# Fitting a nanobody to an ATP synthase subunit

A proline, set beside a glutamate in a short loop between strands, was the landmark of this site. The target was a protein containing the N-terminal domain of the ATP synthase F1 delta/epsilon subunit, and the binder was a nanobody.

Target sequence: MHLEIVTPEASLVSGEVESVTVPGANGPFQMLNNHAAIVSTLVKGEVKFLGNPSIAEGYENKLSKDKDGKWVMEINSGTVQMADNKIIVLAD

Starting nanobody: EVQLVESGGGVVQPGGSLRLSCVASRISVRDSVIAWYRQTPGNQRDWLATILGFGVTKYADSVKGRFTVSRDNAKNTVYLQMNSLRPEDTALYYCRDLITNYWGQGTLVTVSS

This is the structural model for those sequences.
């Protein structure tokens, strides 16, 4: 599935991933291939994803990897949209 | 390749309104993230508003309550409705597809008596 992480001002992450976990208002939730269409508000927390997407130049220091090899990006708030195996995270 | 064409700019008095259009080709605005920016001479482009494919919208604090972003999927067009315009809104206005990073050429808005 394809992941786009954007701020309102710029694209930060773009590419293919196997899984995405986002900090939903009722706790973290994971999205995989063929997940039903969803729009959800995100709270302060971590966006985690498994894969090797492209990371925008100059933003590499906003991401880390955990011990399981997943990328981790902290956000203050945001919105996630998923449809047709494409996930767009608008991070604030 | 992707093209974005802005239109609807012009001269308007303070307190007036304008609606800008951003017509896209070779992408679908429904499946993209389109944002509006403005620029005055000698400054960076300032972000104003963003619309996601499912219609979720975000606004900069400086324009919240005065500007509204919307879209018409049948015309493949994103709009910026600007109300209660002020002289400081005078700028060159651009739309941008955040996924492909293509920019339009801009449309000039002048707010003056």
């Amino acid at each position: 599935m394809h992941l786009e992480i954007v701020t309102p001002e710029a694209s930060l992450v773009s590419g293919e991933v196997e899984s995405v976990t986002v900090p939903g208002a009722n706790g973290p939730f994971q999205m995989l291939n063929n997940h039903a269409a969803i729009v959800s508000t995100l709270v302060k927390g971590e966006v985690k994803f498994l894969g090797n997407p492209s990371i925008a130049e100059g933003y590499e220091n906003k991401l880390s990897k955990d011990k399981d090899g997943k990328w981790v990006m902290e956000i203050n708030s945001g919105t996630v949209q998923m449809a047709d195996n494409k996930i767009i995270v608008l991070a604030d | 390749e992707v093209q974005l064409v802005e239109s609807g700019g012009g001269v308007v008095q303070p307190g007036g309104s304008l609606r800008l259009s951003c017509v896209a080709s070779r992408i679908s605005v429904r499946d993209s993230v389109i944002a509006w920016y403005r620029q005055t001479p000698g400054n960076q482009r300032d972000w104003l508003a963003t619309i996601l494919g499912f219609g979720v919208t975000k606004y900069a604090d400086s324009v919240k309550g005065r500007f509204t972003v919307s879209r018409d999927n049948a015309k493949n067009t994103v709009y910026l409705q600007m109300n209660s315009l002020r002289p400081e809104d005078t700028a060159l206005y651009y739309c941008r597809d955040l996924i492909t990073n293509y920019w339009g050429q801009g449309t000039l808005v002048t707010v003056s008596s």

All structures and effects here were computed predictions, and real binding may differ. Numbering runs sequentially along each chain and follows no antibody scheme.

Initially, the nanobody's framework residues Tyr37 and Trp47, with Arg96 of CDR3, met the target's Pro8–Glu9 loop. CDR2 lay across target strand residues including Thr79, Gln81 and Leu90, while CDR1 touched target Ile88. Each trial modified the incumbent, the best design so far, and was judged against it.

## 1. Leucine 98 to isoleucine

Changing leucine 98 to isoleucine in CDR3 gave a better predicted binder. Leucine had only grazed the target, whereas isoleucine packed against its Val6, Pro8, Glu9, Ala10 and Ser11. Binder Val33 also gained contact with target Val6. Branching nearer the backbone probably suited this surface, and the variant became the incumbent.

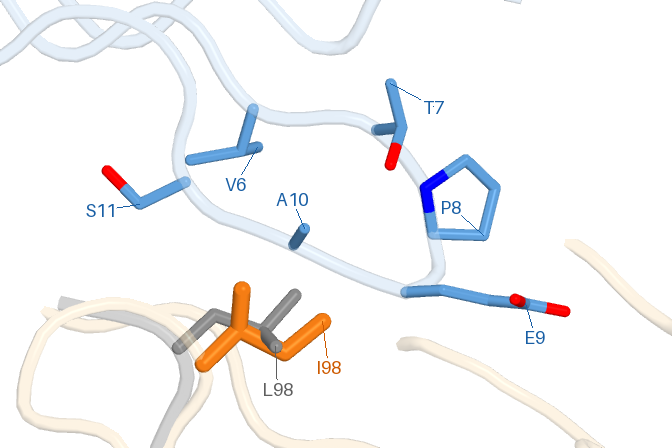
Leucine 98 (gray) to isoleucine (orange), with target residues Val6 through Ser11 (blue). Here and below, any dashes link polar atoms that lie close in one sampled model; only those that persist from model to model count as bonds in the text.

## 2. Valine 33 to threonine

The CDR1 substitution of valine 33 to threonine was expected to reduce affinity. Valine had rested against target Val6 and Ile88, but the variant could not be placed reliably. Threonine has a similar shape, so its hydroxyl was probably unwelcome between these hydrophobic neighbors.

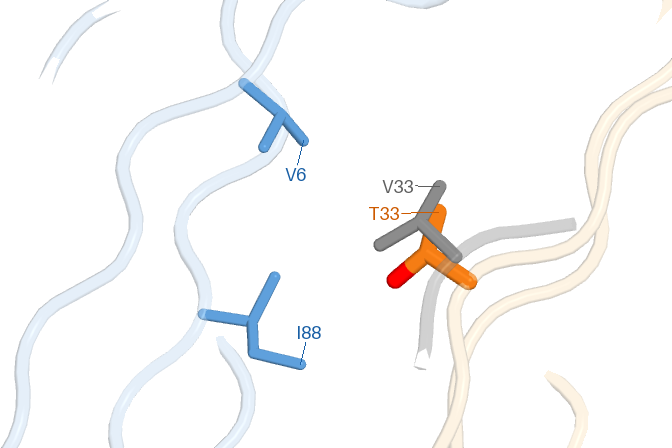
Valine 33 to threonine, beside target Val6 and Ile88.

## 3. Valine 56 to isoleucine

Predicted affinity hardly moved on changing valine 56 to isoleucine in CDR2. Both side chains leaned on target Thr79, and the extra carbon found no new partner. Valine stayed.

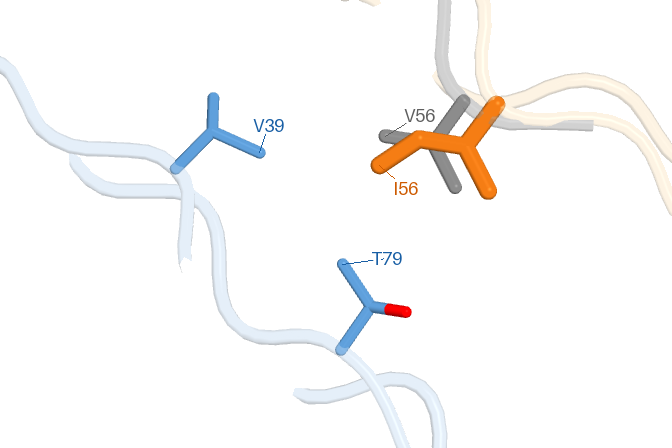
Valine 56 to isoleucine, with target Val39 and Thr79.

## 4. Threonine 50 to phenylalanine

Switching threonine 50 to phenylalanine in CDR2 produced a comparable predicted binder. A hydrogen bond to the backbone of target Pro8 gave way to packing against Pro8 and Leu90. Among other shifts, binder Tyr37 bonded to that backbone, while binder Lys58 lost contact with target Leu90. Gains and losses may have cancelled, and the incumbent stood.

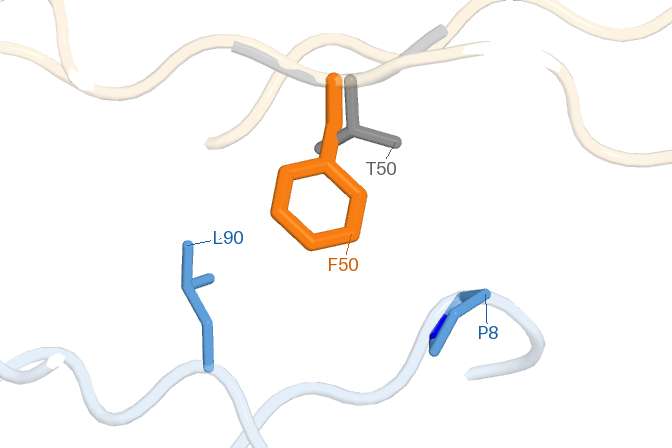
Threonine 50 to phenylalanine, near target Pro8 and Leu90.

## 5. Isoleucine 98 to asparagine

Taking isoleucine 98 to asparagine made a far poorer predicted binder. Isoleucine had covered target Val6 and Pro8 through Ser11; with asparagine, no dependable arrangement emerged. A polar amide probably could not replace that hydrocarbon packing.

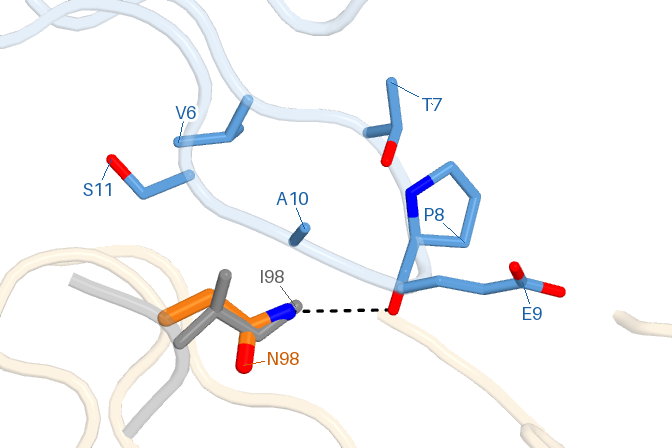
Isoleucine 98 to asparagine, alongside target Val6 through Ser11.

## 6. Arginine 30 to asparagine

In CDR1, changing arginine 30 to asparagine left expected affinity about level. Either residue merely brushed target Gln81. Elsewhere, binder Tyr37 replaced Thr50 in bonding to the target's Pro8 backbone, and binder Trp47 lost contact with target Glu9. The substitution was not kept.

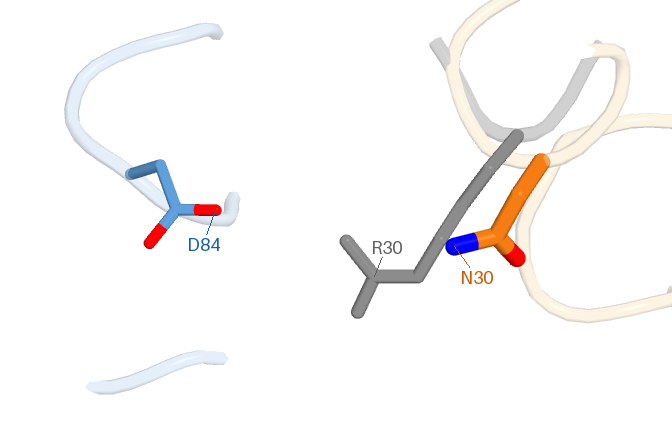
Arginine 30 to asparagine, with target Asp84.

## 7. Arginine 30 to leucine

The substitution of arginine 30 to leucine yielded neither a better nor a poorer predicted binder. Leucine also only skimmed target Gln81. Charged, polar and hydrophobic options had fared alike, suggesting that this side chain contributed little. Arginine remained.

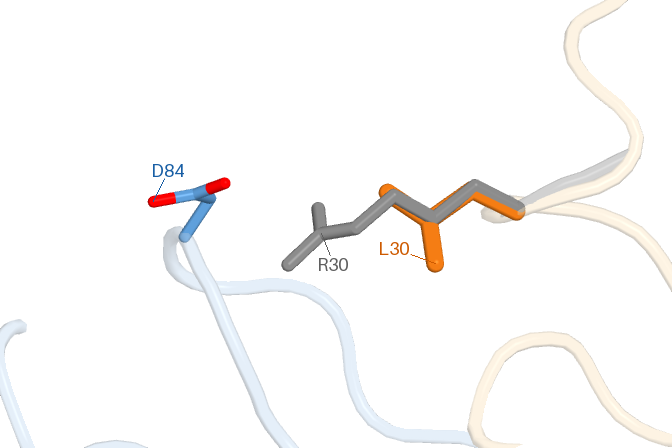
Arginine 30 to leucine, with target Asp84.

## 8. Valine 33 to aspartate

Changing valine 33 to aspartate was expected to reduce affinity sharply. The variant had no trustworthy placement, so its contacts were unknown. Burying a carboxylate against target Val6 and Ile88 would mean shedding water without a compensating partner, a plausible reason for the large penalty.

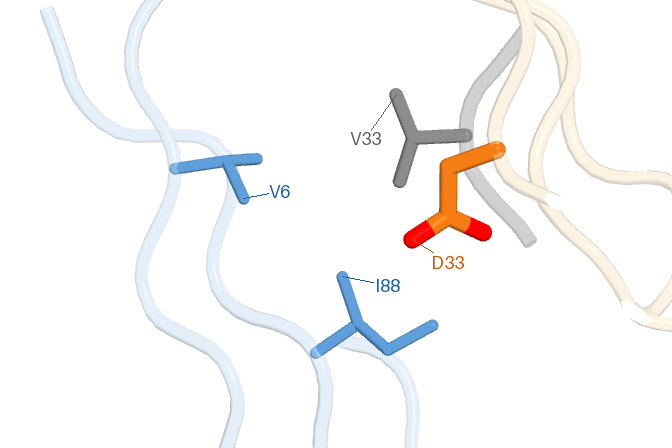
Valine 33 to aspartate, beside target Val6 and Ile88.

## 9. Valine 33 to isoleucine

Going from valine 33 to isoleucine gave a poorer predicted binder. Although the side chain remained hydrophobic, the modelled docking became uncertain. The space beside target Val6 and Ile88 apparently selected for size as well as chemistry, and valine was retained.

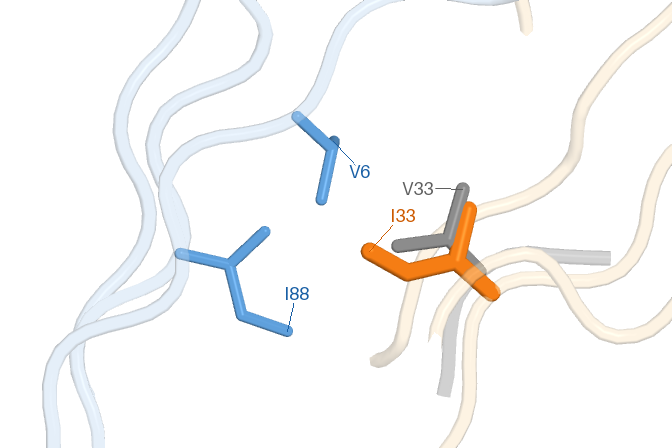
Valine 33 to isoleucine, beside target Val6 and Ile88.

## 10. Glycine 53 to glutamine

Converting glycine 53 to glutamine in CDR2 was expected to reduce affinity. Glycine had scarcely reached target Gln81, while glutamine packed against it and formed a hydrogen bond. These added contacts did not explain the result. Perhaps the loop needed the backbone freedom of glycine, which stayed.

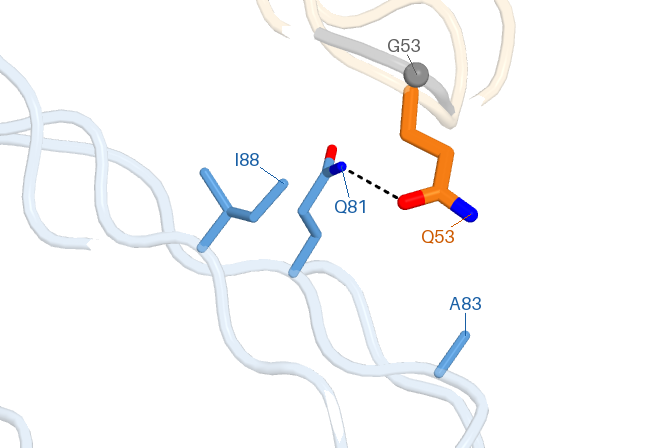
Glycine 53 to glutamine, with target Gln81, Ala83 and Ile88.

## 11. Leucine 52 to isoleucine and isoleucine 99 to phenylalanine

Together, leucine 52 to isoleucine in CDR2 and isoleucine 99 to phenylalanine in CDR3 made a much poorer predicted binder. The original residues had contacted target Leu90 and Glu4, respectively, and the variant found no convincing fit. Altered branching or aromatic bulk could have been responsible, but the trial did not separate them.

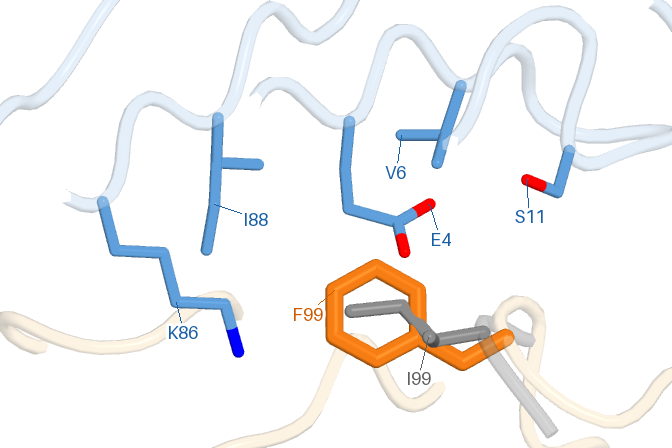
Isoleucine 99 to phenylalanine, with target Glu4, Val6, Ser11, Lys86 and Ile88.

## 12. Aspartate 31 to serine

The CDR1 substitution of aspartate 31 to serine was expected to enhance affinity. Aspartate had made only glancing contact with target Lys86 and Ile88. Serine formed a backbone hydrogen bond to Lys86, and binder Arg30 gained one to target Gln81. A smaller, neutral residue may have let the loop settle closer. This design became the incumbent.

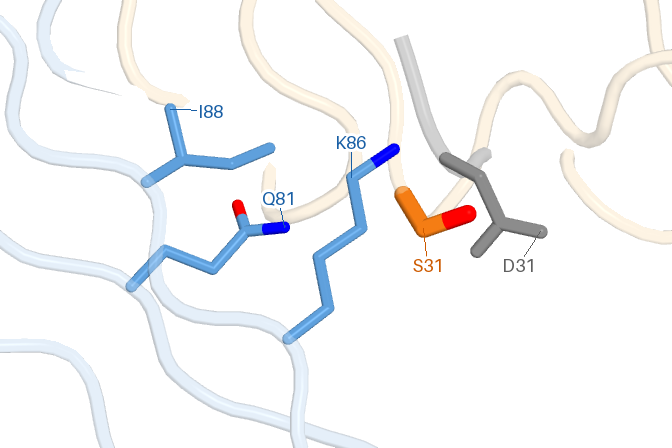
Aspartate 31 to serine, near target Gln81, Lys86 and Ile88.

## 13. Threonine 50 to valine and lysine 58 to tryptophan

Pairing threonine 50 to valine with lysine 58 to tryptophan, both in CDR2, produced a better predicted binder. Lysine had touched target Pro8 and Leu90 and formed a salt bridge with Asp92. Tryptophan gave up the bridge but packed against those residues plus Gly78 and Ala91, suggesting that a broad ring suited this patch.

Val50 only brushed target Leu90, and the hydrogen bond to the target's Pro8 backbone passed from binder position 50 to Tyr37. Binder Arg30 lost its bond to target Gln81, while binder Trp47 and Ile98 stopped packing against target Glu9. Both substitutions were carried forward, though this trial alone could credit neither.

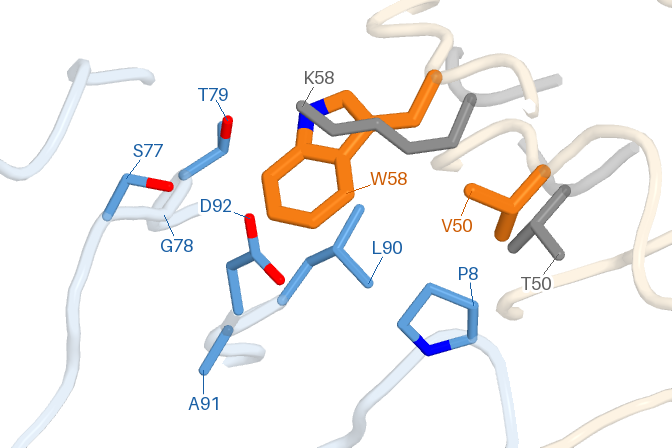
Threonine 50 to valine and lysine 58 to tryptophan, with target Pro8, Gly78 and Leu90 through Asp92.

## 14. Leucine 52 to threonine and glycine 53 to serine

Changing leucine 52 to threonine along with glycine 53 to serine was expected to reduce affinity greatly. In the incumbent, leucine spanned target Thr79, Gln81 and Leu90, with glycine just reaching Gln81. The variant's position was unresolved. Lost hydrophobic coverage, reduced loop freedom or both might have been the cause.

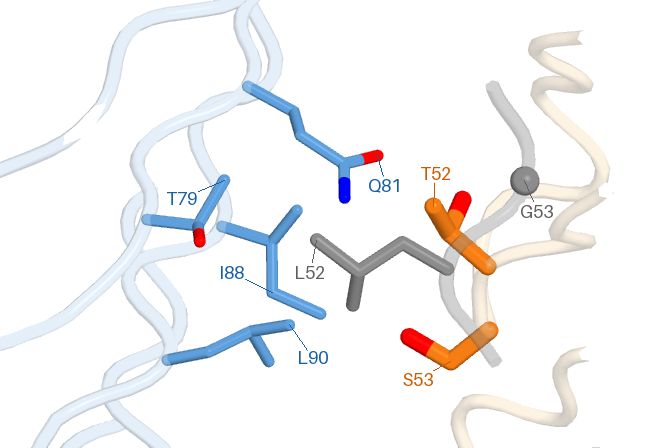
Leucine 52 to threonine and glycine 53 to serine, with target Thr79, Gln81, Ile88 and Leu90.

## 15. Tryptophan 58 to lysine

Returning tryptophan 58 to lysine gave a poorer predicted binder. Lysine recovered the salt bridge with target Asp92, but its packing was confined to target Leu90. Because Val50 remained, this comparison isolated tryptophan's benefit and suggested that broad coverage outweighed the charge pair.

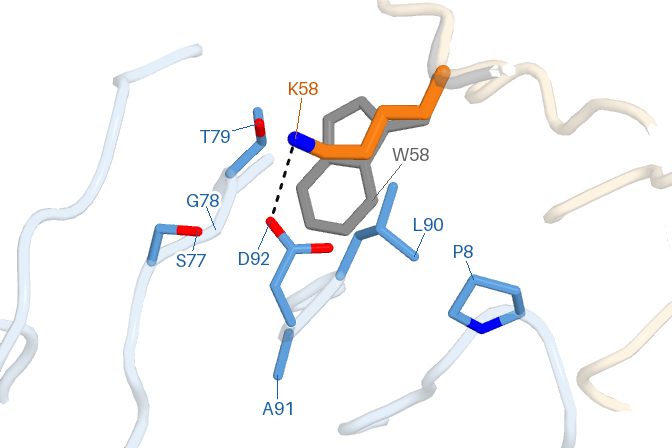
Tryptophan 58 to lysine, with target Pro8, Gly78 and Leu90 through Asp92.

## 16. Tryptophan 58 to glycine

With tryptophan 58 changed to glycine, the nanobody was a far poorer predicted binder. Glycine kept no lasting contact with the target patch around Pro8 and Leu90. It offered neither tryptophan's surface nor lysine's charge, which probably explained the steeper decline.

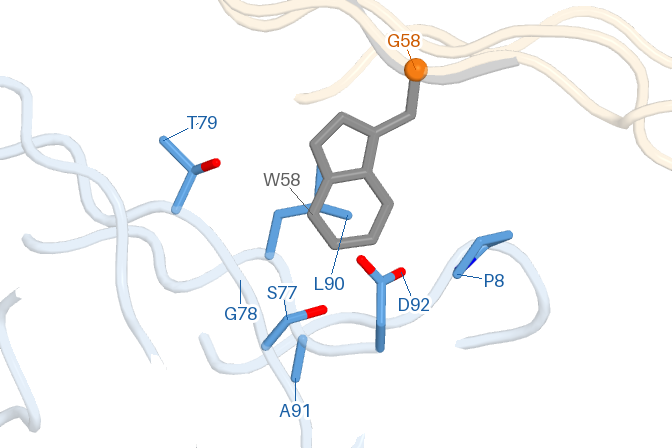
Tryptophan 58 to glycine, with target Pro8, Gly78 and Leu90 through Asp92.

## 17. Phenylalanine 54 to threonine and isoleucine 98 to glutamine

Combining phenylalanine 54 to threonine in CDR2 with isoleucine 98 to glutamine in CDR3 was expected to reduce affinity severely. Phenylalanine had covered target Val39, Gln81 and Ala83, and isoleucine had covered target Val6, Pro8, Ala10 and Ser11. No reliable complex emerged. Both substitutions put polar groups in place of hydrophobic ones, so either could have contributed.

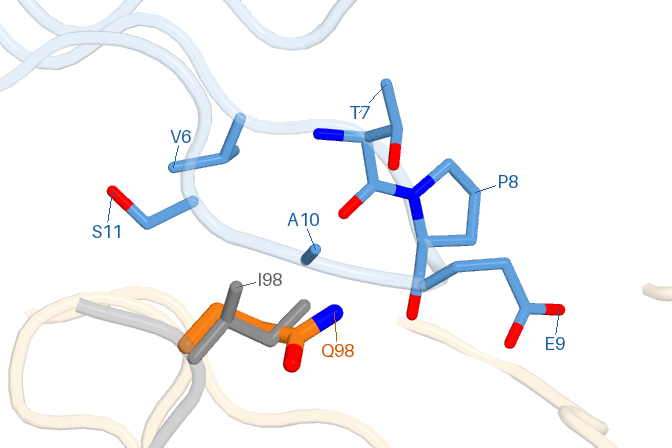
Isoleucine 98 to glutamine, overlaid on the incumbent's pose, with target Val6 through Ser11.

## What this target wanted from a binder

The best design came from trial 13 and was a far better predicted binder than the start, with a confidently modelled interface. It carried the new residues Ser31, Val50, Trp58 and Ile98.

Final nanobody: EVQLVESGGGVVQPGGSLRLSCVASRISVRSSVIAWYRQTPGNQRDWLAVILGFGVTWYADSVKGRFTVSRDNAKNTVYLQMNSLRPEDTALYYCRDIITNYWGQGTLVTVSS

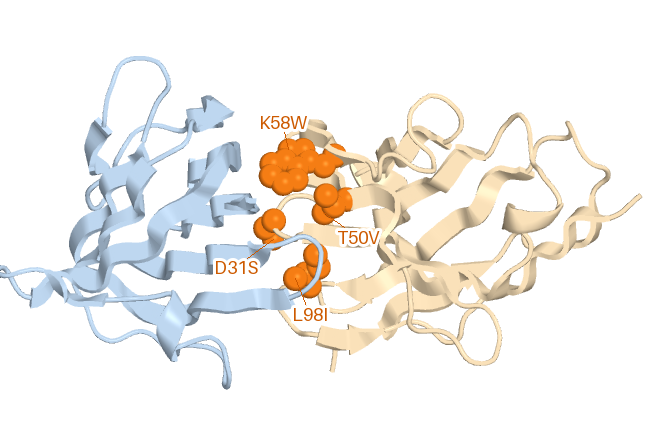
The final complex, with the target pale blue, the binder pale orange and side chains differing from the start as orange spheres.

The predictions favored well-fitted hydrophobic side chains around target Pro8: a broad aromatic at binder position 58, isoleucine at 98, and valine at 33 against target Val6 and Ile88. They also preferred small, neutral serine to aspartate at binder position 31. Binder Tyr37 and Arg96 supplied hydrogen bonds to the target loop's backbone, and Trp47 rested on its proline, though none was varied. Binder Leu52 and Phe54 covered the area around target Gln81 and appeared worth preserving, but were changed only in paired substitutions.

Binder positions 30, 50 and 56 tolerated the alternatives tried. The predictions disfavored polar residues at 33 and 98, extra bulk at 33 and 53, and removal of the ring at 58.